# Antibody Fv mutants modelled against the RecR Toprim domain

The target is the Toprim domain of recombination protein RecR from Staphylococcus aureus.

Target sequence: SVICVVEDDKDVIAMEKMREYKGLYHVLHGSISPMDGIGPEDINIPSLIERLKNDEVSELILAMNPNLEGESTAMYISRLVKPIGIKVTRLAQGLS

Starting Fv, numbered sequentially along each chain: VH: QITLKESGPTLVKPTQTLTLTCTVSGFSLTSARVHWIRQPPGKALEWLGVINGDGDQYYNAAFMSRLTITKDNSKNQVVLTMNNMDPVDTATYYCARSPEDELPFDYWGQGTLVTVSS VL: DIQMTQSPSSLSASVGDRVTITCKASQDITYFLAWYQQKPGKAPKLLIYDASSRYTGVPDRFSGSGYGTDFTFTISSLQPEDIATYFCQQDAFLLITFGQGTKLEIK

Structure prediction before any mutation:
Amino acid sequence: SVICVVEDDKDVIAMEKMREYKGLYHVLHGSISPMDGIGPEDINIPSLIERLKNDEVSELILAMNPNLEGESTAMYISRLVKPIGIKVTRLAQGLS
Amino acid sequence: QITLKESGPTLVKPTQTLTLTCTVSGFSLTSARVHWIRQPPGKALEWLGVINGDGDQYYNAAFMSRLTITKDNSKNQVVLTMNNMDPVDTATYYCARSPEDELPFDYWGQGTLVTVSS
Amino acid sequence: DIQMTQSPSSLSASVGDRVTITCKASQDITYFLAWYQQKPGKAPKLLIYDASSRYTGVPDRFSGSGYGTDFTFTISSLQPEDIATYFCQQDAFLLITFGQGTKLEIK
């Protein structure tokens, strides 16, 4: 299966409006922000990793917002899941 | 052989704009990130910003208001523009490569010292 | 921002000594930490990435360990050519931050 990772519920709505994506979603409910003290454990990154270990996922699409926090979140997830061997794809920016 | 080389002026007057060019060889600018990092004399390295393979740019908030990073993939050049230079900006400026998803800074340019003074 | 604090700021050791430098992160960075060597007037060189992985061509005497917030860099048997400043860098999060460096001298 294919999972699209988004920062919040609004992003799911935006993605669905484009009507090009038919897969599943994982909603992080935030982004990594060292300035605000928000780390990976403060958002749904651990549950994403658990989901990837338990499910047969062939591709992870990272659809974070194009800002410092979103890029940090995408980099962190990409490096963390690389040993699992799942294809990781970055979505072109502009979800909003 | 992967190389990066910084070029540009070595002396800049206060309030002027600094423009530095990083010329790369041995890899495509579409497949790696290029960062700008500076080191004031005797002090720690400071990360300034990055331009990704796809052209997205991200900056250190402390410099964001006066910093622009651009690139020309066909010329193998990454350009740093920093406005309103001040003597505290005197430092050695480096460009450095990171692979998109694996390593920190695996290749660095030799660096160029930029002195900001009257 | 994630602050990276190194200890010590400088040290002197003899050829053949075991040298240990520590780096503490202000937040949990798991294993996303790198170590660099910088000789006077030169650009930094990557030695260790992901806390403990040796970069290509780096001699076996250089090693790293750690997870979370506390990290250690070791030179198992100091050589004369190891005179340099060593510093850590977190790359878990964009807004890359560096330790202040440890200047290593030979007695």

All structures and outcomes here come from computed predictions of the interface, not from measurements.

## Mutant 1

Light-chain F to M at position 93, in CDR-L3, comes out about level in the prediction. The phenylalanine rests against target I32, P34, P40 and Y76, and methionine keeps all but Y76, suggesting that either hydrophobic side chain suits this patch. Heavy-chain A61 gains contact with target M35, while heavy-chain D101 loses its salt bridge to target K82. The starting Fv remains the working design.

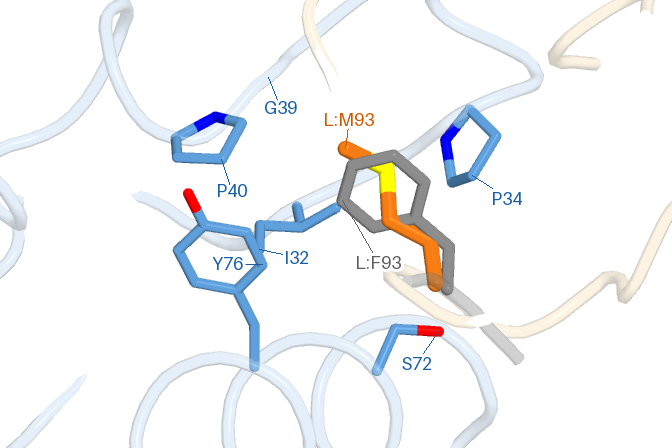
Light-chain F to M at position 93 near target I32, P34, P40 and Y76, with the old side chain gray, the new one orange and target residues blue. Throughout, dashed lines are the polar contacts of just the one model drawn; the description keeps to bonds found in a majority of the models.

## Mutant 2

Heavy-chain P to E at position 99, in CDR-H3, is computed to be favorable. Neither residue contacts the target steadily, but heavy-chain E102 gains a salt bridge to target R79, heavy-chain L103 meets target M75, and light-chain Q27 settles against target P34. Light-chain F93 and L94 lose contact with target Y76 and M75, respectively. Removing proline's backbone constraint may let the loop sit better. The mutation is carried forward.

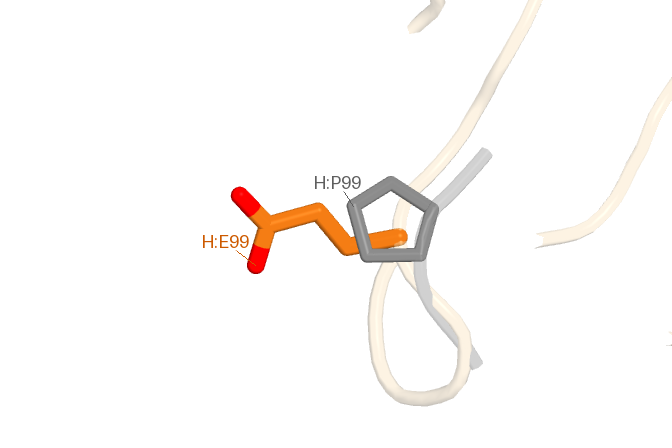
Heavy-chain P to E at position 99, with no target residue near enough to draw.

## Mutant 3

Heavy-chain D to T at position 56 and Y to L at position 58, with light-chain D to L at position 28, come out far behind in the prediction. Neither aspartate has a steady target partner, whereas Y58, in CDR-H2, lies against target N67, L68 and E71 and hydrogen-bonds to E71. Leucine cannot make that bond, a plausible cause, although the mutant cannot be placed reliably on the target.

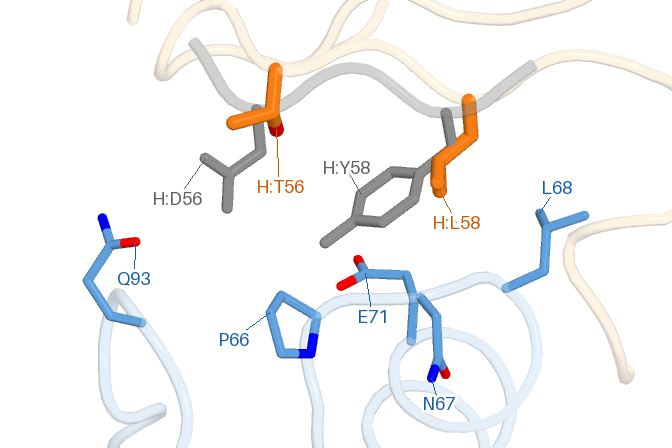
Heavy-chain Y to L at position 58 and D to T at position 56, near target N67, L68 and E71.

## Mutant 4

Heavy-chain L to Y at position 103, in CDR-H3, is expected to reduce affinity. Both side chains contact target M75, but the salt bridge from heavy-chain E102 to target R79 disappears, as does the contact of light-chain Y31 with target L80. The larger ring may displace its neighbors.

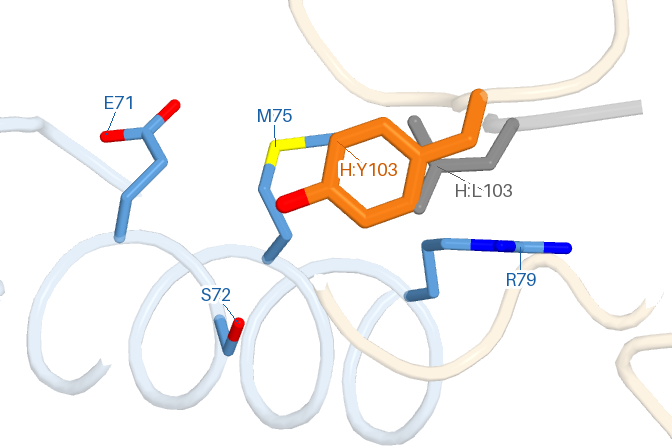
Heavy-chain L to Y at position 103, near target M75 and R79.

## Mutant 5

Three heavy-chain mutations, D to N at position 54, E to N at position 102 and L to F at position 103, are computed to be unfavorable. Position 54 has no steady contact either way. Neutral N102 gives up salt bridges to target R79 and K82, and F103 loses steady contact with target M75. Either loss could contribute.

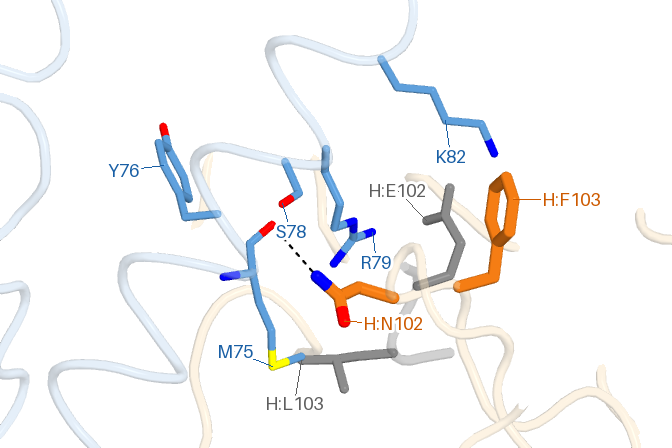
Heavy-chain E to N at position 102 and L to F at position 103, near target M75, R79 and K82.

## Mutant 6

With heavy-chain A to Y at position 32, in CDR-H1, the design falls behind in the prediction. Neither residue engages the target steadily, and light-chain L94 regains contact with target M75. The contacts do not explain this result.

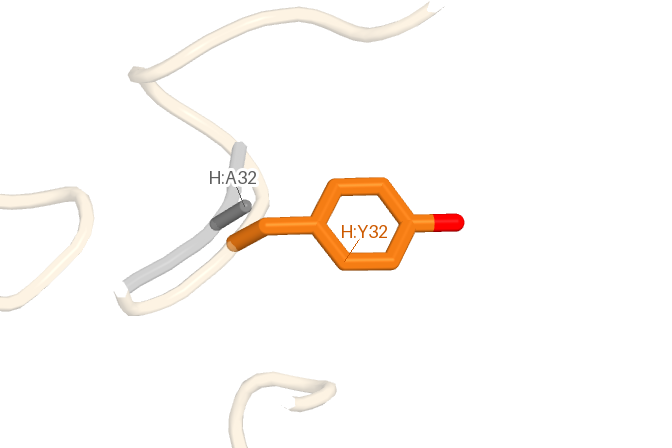
Heavy-chain A to Y at position 32, with no target residue within drawing range.

## Mutant 7

Heavy-chain R to H at position 33, with light-chain T to F at position 30 and F to Y at position 32, is expected to reduce affinity greatly. In the working design, heavy-chain R33 pairs with target E71 and contacts M75. In CDR-L1, T30 hydrogen-bonds to target Y76, and F32 lies against target Y76 and R79. Mostly neutral histidine probably weakens the charge pair, and phenylalanine lacks threonine's hydroxyl, but no dependable model of the complex emerges to check this.

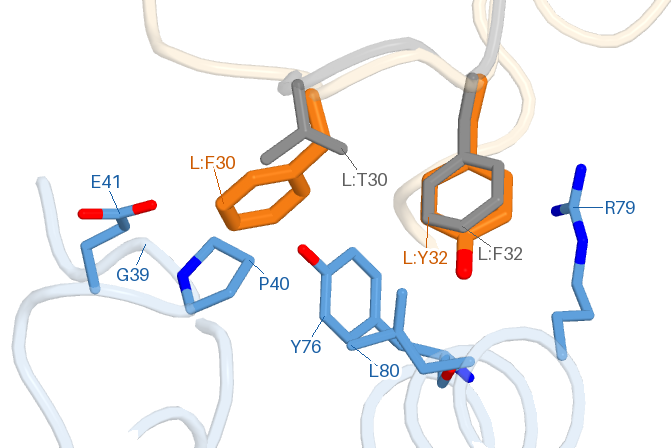
Light-chain F to Y at position 32 and T to F at position 30, superimposed on the earlier design's pose near target Y76, R79 and L80.

## Mutant 8

Heavy-chain P to Y at position 104, with light-chain T to N at position 30 and D to S at position 91, comes out far ahead in the prediction. In CDR-H3, P104 grazes target R79, whereas Y104 has no steady contact. Light-chain N30 preserves the hydrogen bond to target Y76, and light-chain S91 keeps the backbone bond to target R79 while giving up the salt bridge.

Target R79 also loses its bridges to heavy-chain E102 and light-chain D50, but gains a hydrogen bond to the light-chain A92 backbone. Elsewhere in the light chain, D1 gains a backbone bond to target P34, F93 regains target Y76, and Y31 loses target L80. Backbone bonding may suit R79 better than a cluster of acids, though no single mutation can be credited. All three enter the working design.

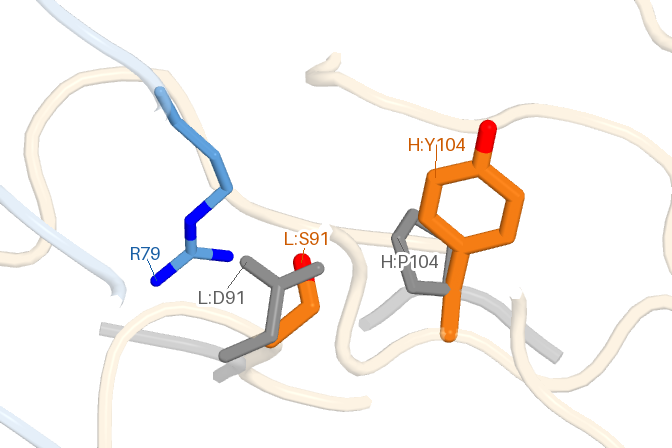
Light-chain D to S at position 91 and heavy-chain P to Y at position 104, near target R79.

## Mutant 9

Heavy-chain D to K at position 101, in CDR-H3, is computed to be unfavorable. Aspartate forms a salt bridge with target K82, while lysine only brushes target M75 and R79. Mutant 1 loses that bridge without penalty, so placing a positive charge beside this basic patch may be part of the cost.

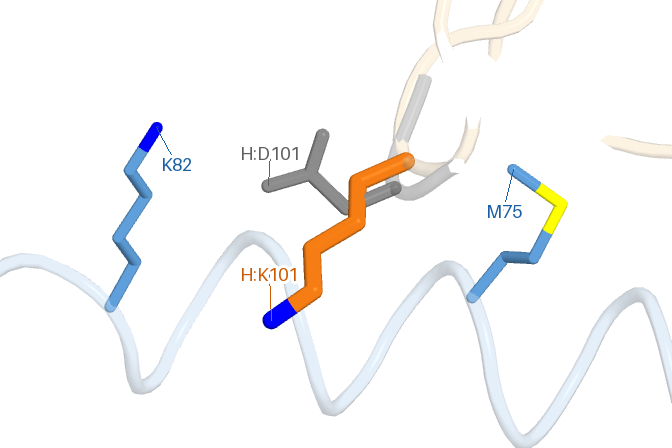
Heavy-chain D to K at position 101, near target M75 and K82.

## Mutant 10

Together, heavy-chain Y to A at position 58, D to S at position 101 and L to I at position 103 are expected to reduce affinity sharply. Alanine trades tyrosine's contacts with target P66, N67, L68 and E71 for a marginal one with L68. Serine loses the bridge to target K82, while isoleucine retains target M75. Light-chain N30, A92 and F93 lose contacts with target Y76, R79 and S72, respectively. A restored bridge from heavy-chain E102 to target R79 apparently cannot compensate.

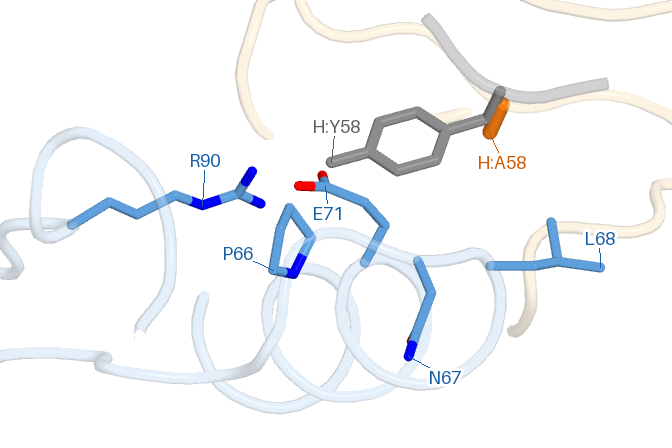
Heavy-chain Y to A at position 58, near target P66, N67, L68 and E71.

## Mutant 11

Heavy-chain E to D at position 100 and E to N at position 102, with light-chain S to D at position 91, come out behind in the prediction. Both heavy-chain positions remain peripheral. Target R79 recovers salt bridges to light-chain D91 and D50 but loses its bond to the light-chain A92 backbone. This fits a preference for backbone bonding, without isolating position 91.

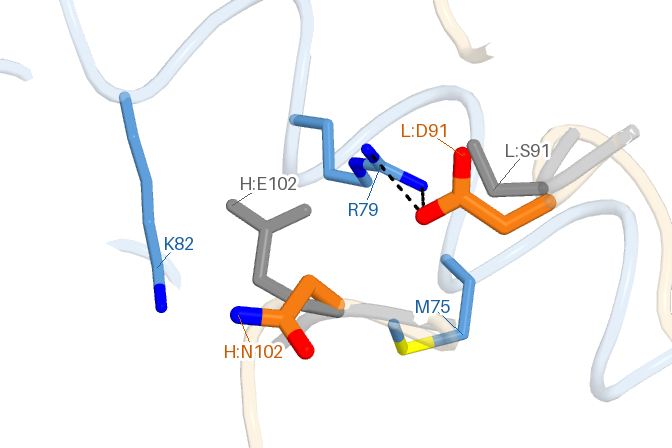
Heavy-chain E to N at position 102 and light-chain S to D at position 91, near target M75, R79 and K82.

## Mutant 12

Heavy-chain E to P at position 99, with light-chain N to T at position 30 and S to D at position 91, is computed to be strongly unfavorable. Position 99 still lacks steady contact, threonine only skims target Y76, and aspartate keeps the backbone bond to target R79 without adding a salt bridge. Only heavy-chain Y104 now differs from the start, so it appears insufficient alone to deliver the earlier gains.

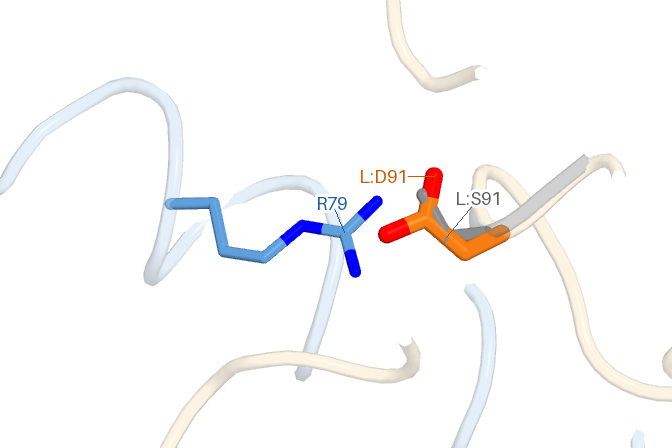
Light-chain S to D at position 91, near target R79.

## Mutant 13

With heavy-chain Y to I at position 58 and L to Q at position 103, plus light-chain S to W at position 91, the design lands far behind in the prediction. Its placement on the target is uncertain. Isoleucine lacks the hydroxyl that bonds to target E71, glutamine offers target M75 a polar partner, and tryptophan may crowd target R79. Any of these could contribute.

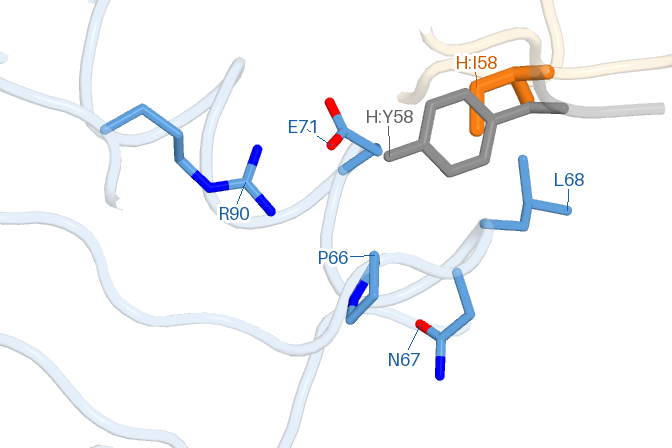
Heavy-chain Y to I at position 58, near target P66, N67, L68 and E71.

## Mutant 14

Heavy-chain Y to R at position 58 and D to S at position 101, with light-chain L to W at position 94, are expected to reduce affinity severely. No reliable binding geometry emerges. The heavy-chain mutations remove partners of target E71 and K82. Light-chain L94 fits against target L68 and E71 and bonds through its backbone to target S72, where tryptophan may be too bulky.

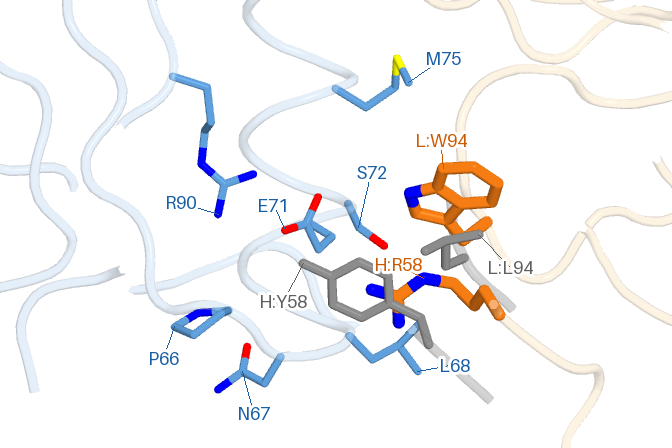
Heavy-chain Y to R at position 58 and light-chain L to W at position 94, near target L68, E71 and S72.

## Mutant 15

Heavy-chain R to K at position 33 and Y to G at position 59, with light-chain F to I at position 32, are computed to be highly unfavorable. Lysine preserves the contacts with target E71 and M75, and position 59 stays at the fringe of target L68. Isoleucine retains target Y76 and R79 but misses L80. These small differences hardly explain so large a drop; glycine may also loosen CDR-H2.

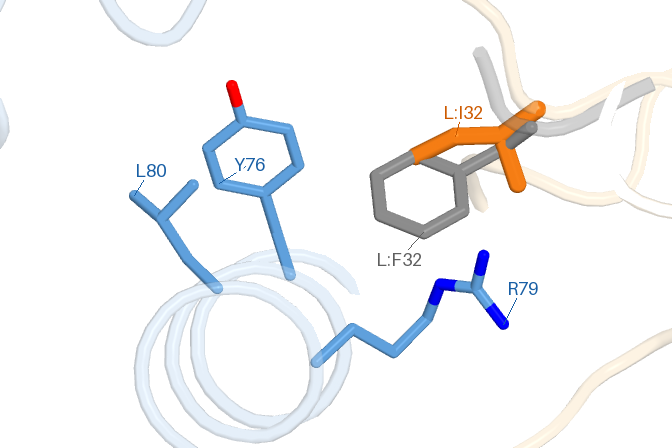
Light-chain F to I at position 32, near target Y76, R79 and L80.

## Final design and target preferences

Mutant 8 is the best overall, far ahead of the start in the prediction and with a confidently modelled interface. It carries heavy-chain E99 and Y104 and light-chain N30 and S91.

Final sequence: VH: QITLKESGPTLVKPTQTLTLTCTVSGFSLTSARVHWIRQPPGKALEWLGVINGDGDQYYNAAFMSRLTITKDNSKNQVVLTMNNMDPVDTATYYCARSEEDELYFDYWGQGTLVTVSS VL: DIQMTQSPSSLSASVGDRVTITCKASQDINYFLAWYQQKPGKAPKLLIYDASSRYTGVPDRFSGSGYGTDFTFTISSLQPEDIATYFCQQSAFLLITFGQGTKLEIK

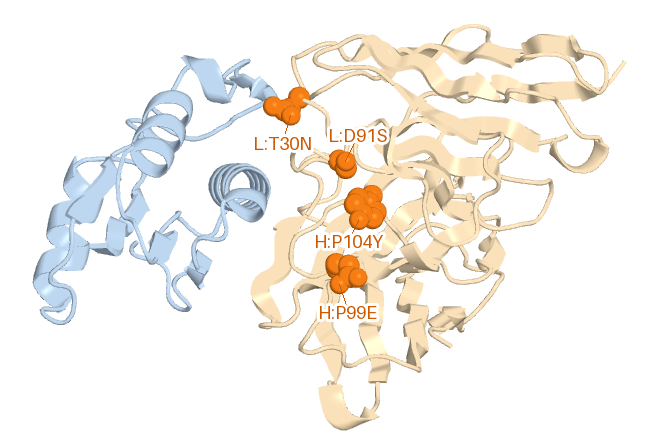
The final complex, with the target pale blue, the binder pale orange and side chains that differ from the start as orange spheres.

On the heavy chain, the predictions favor basic R33, polar N52 and aromatic, hydrogen-bonding Y58 around target E71, with aliphatic L103 against target M75 and acidic D101 facing target K82. Glutamate is preferred to proline at position 99, apparently indirectly.

On the light chain, they favor hydrophobic F or M at position 93 against target I32, P34 and P40, and L94 against target L68. Aromatic F32 and polar N30 meet target Y76, while D1 and Q27 bond to the backbone of target P34. The preferred design holds target R79 through the backbones of small, neutral S91 and A92.

The predictions disfavor heavy-chain lysine at position 101 and tyrosine at position 32 or 103. Every mutant replacing heavy-chain Y58 or light-chain F32 falls far behind, although always alongside other mutations. Extra salt bridges to target R79 do not reliably improve predicted binding.